Interviewer: The target is oxidized purine nucleoside triphosphate hydrolase from the DPANN group.

Target sequence: MDRPTKQATLCVICNEDEILLAMKKRGFGVGKYNGFGGKVNPGETIEEAVVRELEEESGLCAKVEDVQKVAELDFYFPYKPEWDQTVHVYLVRKYSGVPHETDEMAFEWFTRDTIPYDRMWDDDKYWLPLVLAGKKVEATFIFKEVQGESRVDYKDIKLKE

Starting binder: QRTFPGGMTLKEYIAQQQEEFERRVDEIEAKRAELERQRAAGGGPATEELAASLERDEEELIALLRYIQNLYKEA

Co-folded model of the target and the binder:
């Protein structure tokens, strides 16, 4: 089984009671909340990319040794195969700095009960609660397109540990 | 060069394959539920055969995904 070749990172900032999410104020994905992340650059480790993307997008600084891998998600898009990707998900509990709201990005803290899943990508409601509960997740998500939106069509979620 | 059953267009054929994909997803979900029930009841050789059947179905589902992706590339 050939896994996606594109690799990306996703980082969720959390404390004991809350997580920090970002929302784009304009452009593609406006109005959706997400964690912090992006592509892995040549020559860097996945953890180095996590820390770099976090600082670039939020201004928060974390150390590579303080990021915790909690999930590995394979995404498949039959209608858009170029979007196929593996996302490496990390939690970050130890960091410094204050998030910098810009014209393009806003930041908001959510308690676990207030996470706005209906304003997030459709897969998040299936894996995010598990990792916040201390589980490690490996998952496959296959999407379908419904009226221009990507919705989960198939999921296979495996708990590790 | 490629012919589709019943004179279907490529778009119609893709839609038919997507319906088959979703049917197989339903079957996989049902097998997972049954496997969970059998394991909770203690399992056995029939349970291991069910688990192996589920793995084959999952591999075939991924193969069907790739087939559908290739059809989209032709569109």

All structures and outcomes discussed here are computed, not measured.

What does the first candidate, E58K/I62M in the binder's second helix, do?

Designer: It is predicted to strengthen binding and becomes the reference. E58 sits near the target's like-charged D156, whereas lysine forms a salt bridge there. Methionine keeps isoleucine's contact with target M1 and also reaches Y76 and I142. Binder I28 gains contact with target Y154, while binder R32 loses its hold on Y154 and the K155 backbone. Either substitution could supply the gain.

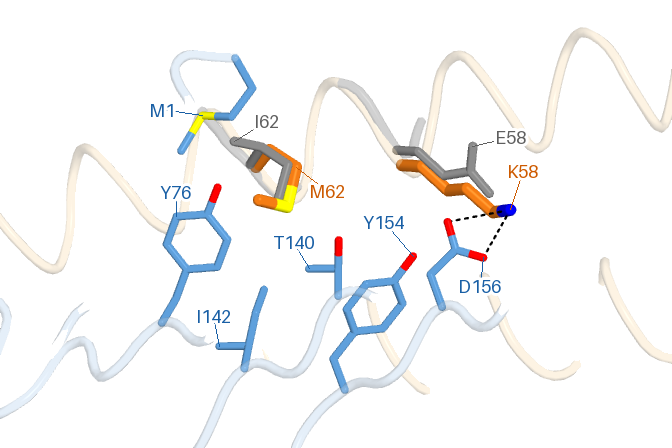
E58K/I62M near target M1, Y76, I142 and D156, with old side chains gray, new ones orange and target residues blue. The close-ups each come from a single predicted structure, whose polar contacts are dashed; a bond that most other predictions lack is treated as absent in the text.

Interviewer: What about L65V, further along that helix?

Designer: The modelled interaction gets stronger, so the reference now carries E58K/I62M/L65V. Leucine touches target Y76, P78 and I142; valine keeps only I142, while binder I68 settles against P78 and I28 eases away from Y154. The smaller side chain may let the helix seat better.

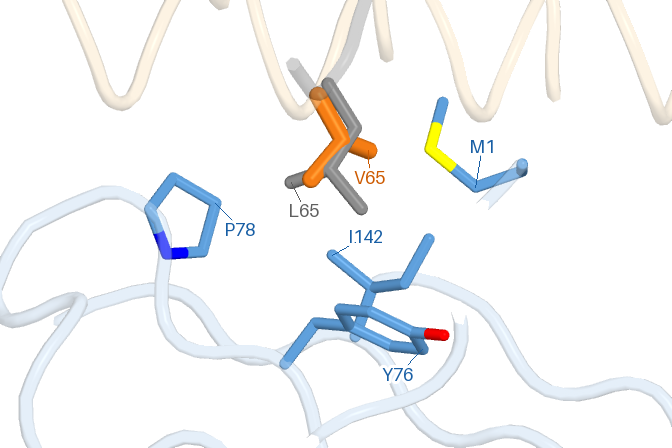
L65V beside target Y76, P78 and I142.

Interviewer: And S53E/R66A, also in the second helix?

Designer: It scores about level with the reference, which stays. Position 53 has no lasting target contact either way. Alanine keeps target M1 but gives up arginine's Y76 contact, D2 backbone hydrogen bond and D84 salt bridge. New packing of binder M62 against target T140, and V65 against M1, may compensate.

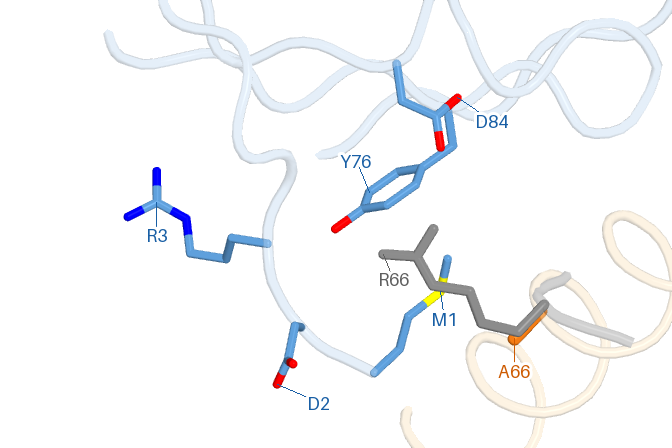
R66A with target M1, D2, Y76 and D84.

Interviewer: How does K58M fare?

Designer: It is predicted to weaken binding greatly. Methionine only grazes target Y154 and D156, and the salt bridge disappears. Although binder R32 regains a hydrogen bond to Y154, the positive charge facing D156 appears to matter much more.

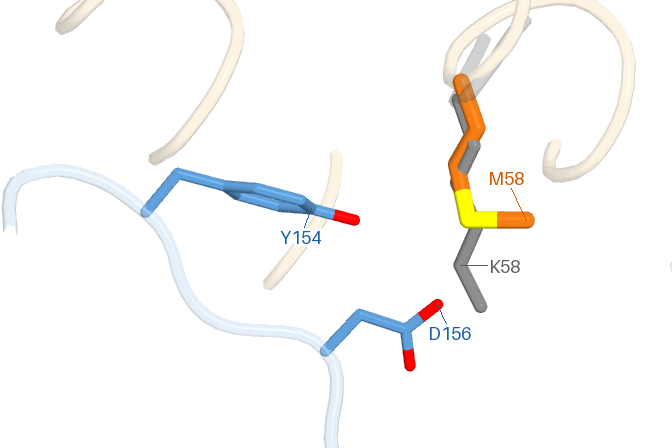
K58M beside target Y154 and D156.

Interviewer: What happens with Q18Y/A63M, one substitution in each helix?

Designer: This candidate is expected to be a weaker binder. Tyrosine loses glutamine's hydrogen bond to target D153 and merely brushes P78 and Y79, and binder E22 stops packing against D153. M63 hardly reaches target M1, where alanine has no steady contact. The losses around D153 are the likelier cause, though neither substitution is isolated.

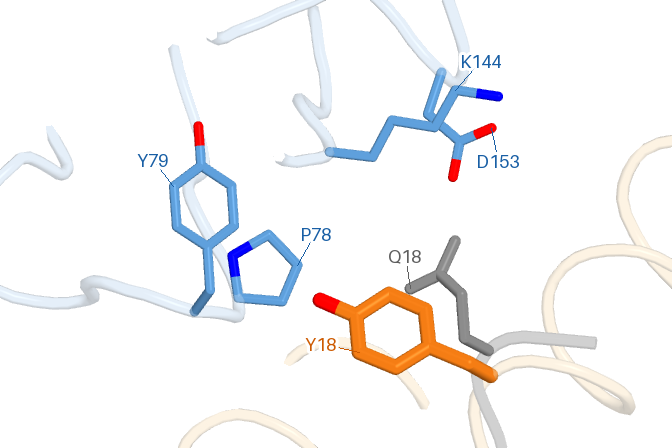
Q18Y with target P78, Y79, K144 and D153.

Interviewer: And R66A alone?

Designer: Predicted binding is essentially unchanged, and the reference keeps arginine. The links to target D2, Y76 and D84 go again, and binder M62 and V65 gain the same packing. A well-connected residue can evidently be dispensable.

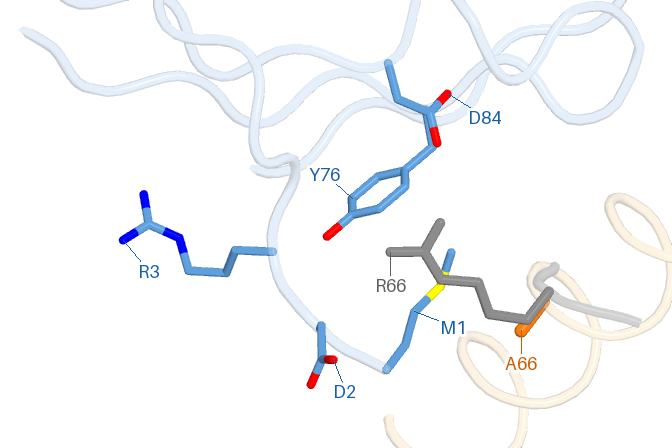
R66A near target M1, D2, Y76 and D84.

Interviewer: What does R2K do, in the binder's opening loop?

Designer: It scores about the same as the reference and is not kept. Neither side chain steadily touches the target, and the charge is preserved.

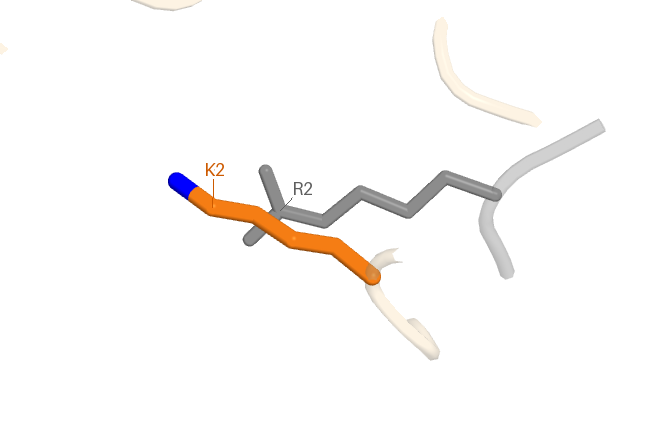
R2K, with the old binder laid onto the new pose and no target residue close enough to draw.

Interviewer: How about F21H, in the first helix?

Designer: The modelled interaction gets far weaker. Phenylalanine lies against target I142, D153 and Y154. Histidine keeps the first two and hydrogen-bonds to D153, but loses Y154. Binder L61 gains contact with I142, while E22 loses its packing against D153. This site seems to need a hydrophobic ring more than another hydrogen bond.

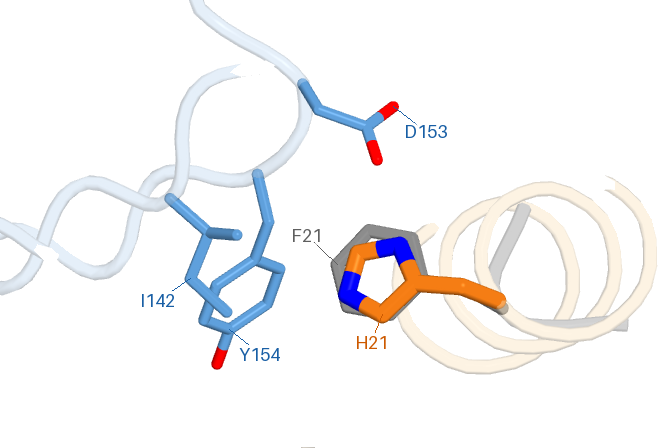
F21H against target I142, D153 and Y154.

Interviewer: What comes of R66T/I68G, in the second helix?

Designer: It is predicted to destabilize the complex severely. No reliable binding arrangement emerges, so the new contacts are unknown. Since position 66 tolerates alanine, suspicion falls on glycine, which removes the side chain touching target P78 and tends to loosen helices. Threonine, itself a modest helix former, may contribute.

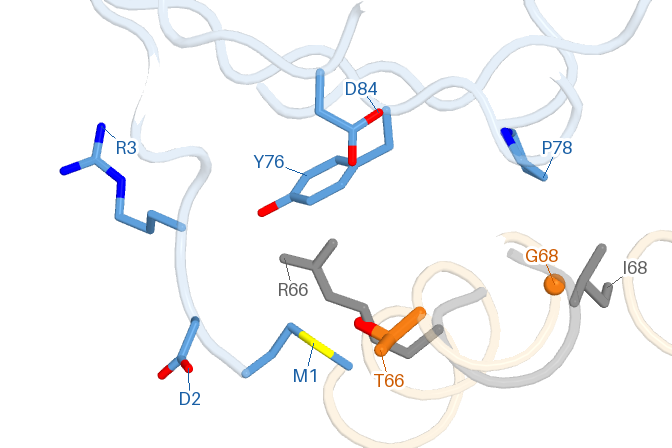
R66T/I68G laid onto the earlier design's pose, near target M1, Y76, P78 and D84.

Interviewer: And E22I, in the first helix?

Designer: That scores far below the reference. There, glutamate rests against target D153, despite their like charges, and forms a salt bridge with target K144. Isoleucine holds neither, suggesting that the attraction to K144 outweighs the nearby repulsion.

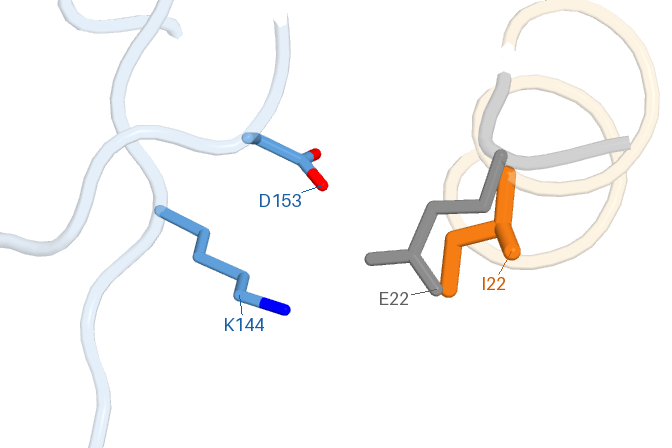
E22I beside target K144 and D153.

Interviewer: What about E29D, two turns along?

Designer: The modelled interaction holds about steady, so the reference stands. Glutamate only skims target Y154 and K155, so the shorter aspartate probably has little to lose by falling out of reach. Binder I28 gains packing against Y154.

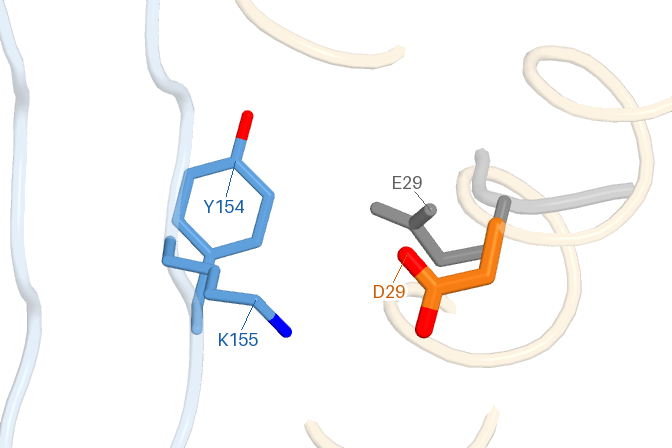
E29D near target Y154 and K155.

Interviewer: How does Q69A, in the second helix, compare?

Designer: It is expected to bind about equally well and is not carried forward. Alanine still touches target P78 and P81 but loses the hydrogen bond to D84, while binder M62 gains target T140. As with R66A, a polar link to D84 looks optional.

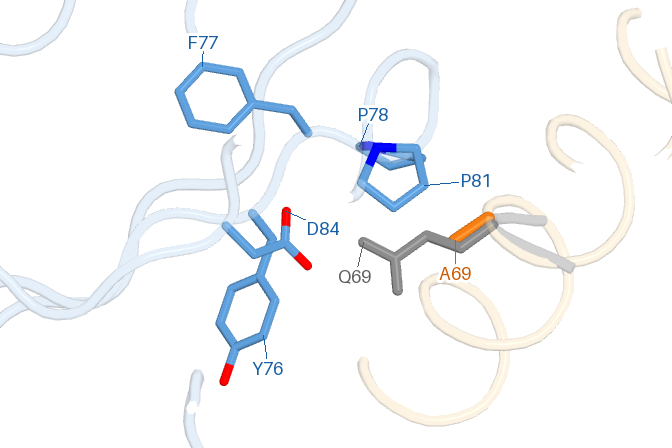
Q69A with target P78, P81 and D84.

Interviewer: And E22N/Q69E, across both helices?

Designer: The pair is predicted to weaken binding. Asparagine loses the salt bridge to target K144 and scarcely meets D153. E69 retains target P78 and P81 but puts a negative charge beside D84. Both changes plausibly cost something, despite new contact between binder V65 and target Y76.

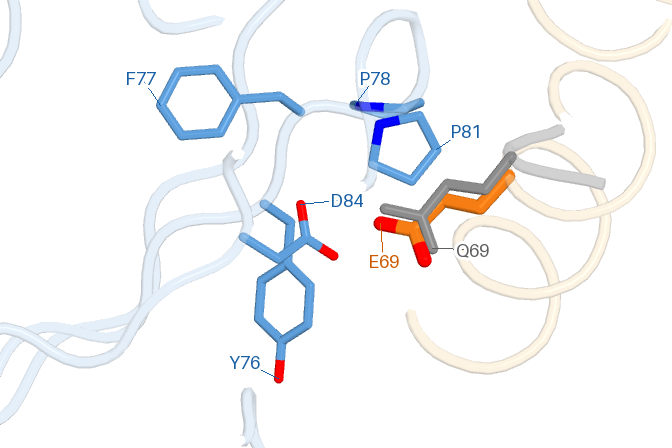
Q69E beside target P78, P81 and D84.

Interviewer: What does Q18Y/L61Y do?

Designer: It is expected to be a much weaker binder. In the reference, Q18 hydrogen-bonds to target D153, and L61, in the second helix, leans on target Y154. The candidate cannot be placed with confidence, so contacts cannot explain the result. Crowding by the bulkier Y61 is one possibility.

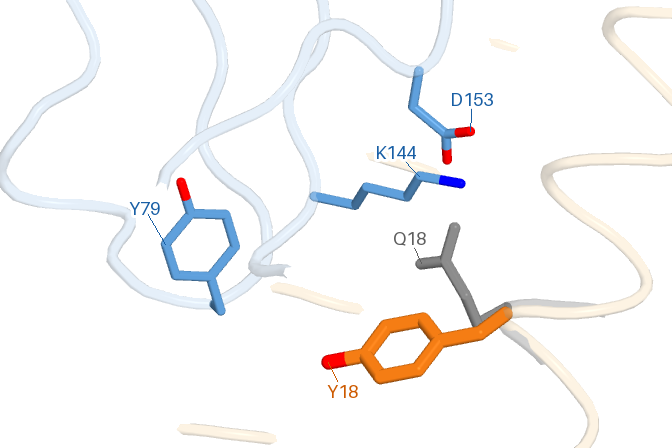
Q18Y laid onto the earlier design's pose, near target Y79, K144 and D153.

Interviewer: How about I28A/E29P, in the first helix?

Designer: It is predicted to destabilize the complex greatly. Only glancing contacts with target Y154 and K155 vanish directly, but proline may distort the helix. Consistent with a shift, binder E22 loses packing against target D153 and binder E55 approaches the like-charged target D156, although binder R32 regains hydrogen bonds to Y154 and the K155 backbone.

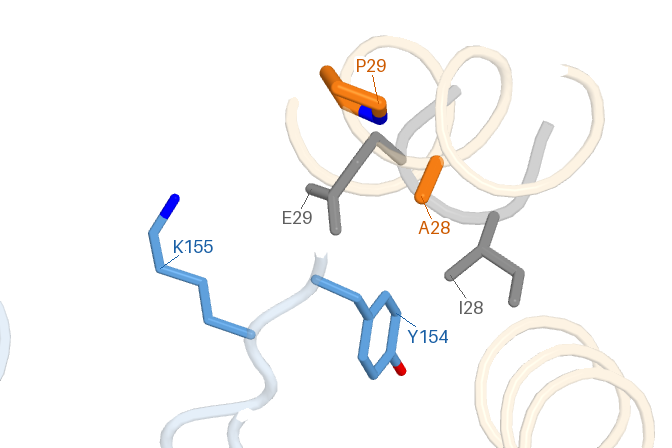
I28A/E29P beside target Y154 and K155.

Interviewer: And Q18I/V25A, in the same helix?

Designer: It scores below the reference. Isoleucine cannot make the hydrogen bond to target D153, and alanine hardly reaches target Y154, which valine packs against. Binder R32 also loses its salt bridge to target D156. The blame cannot be divided between the substitutions.

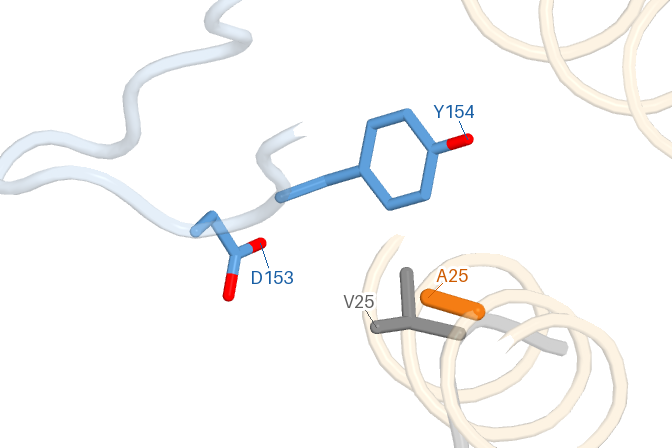
V25A near target D153 and Y154.

Interviewer: Which design is best overall?

Designer: The one carrying E58K/I62M/L65V, which scores far above the start and has a confidently predicted interface.

Final binder: QRTFPGGMTLKEYIAQQQEEFERRVDEIEAKRAELERQRAAGGGPATEELAASLERDKEELMALVRYIQNLYKEA

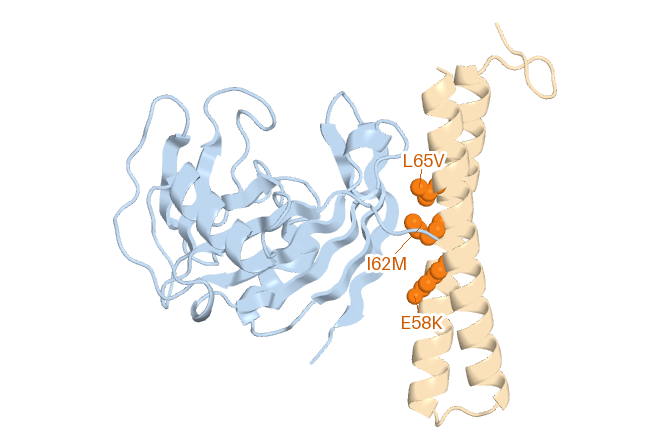
The final complex, with the target pale blue, the binder pale orange and the E58K/I62M/L65V side chains as orange spheres.

Interviewer: What does this target want from a binder?

Designer: The predictions favor hydrophobic packing on the target's strand residues I142 and Y154, flanked by complementary charges. Single substitutions give the clearest evidence: a hydrophobic ring at binder position 21, an acid at 22 facing target K144, a positive charge at 58 facing target D156, and compact valine over leucine at 65. Paired substitutions lend less certain support to polar Q18 and hydrophobic V25, L61, M62 and I68 on the binder. Its positions 66 and 69 each tolerate alanine.

The predictions disfavor removing the charges at 22 or 58, or putting a polar ring at 21. More tentatively, they argue against proline or glycine within the helices, extra bulk at 61, and an acid beside target D84.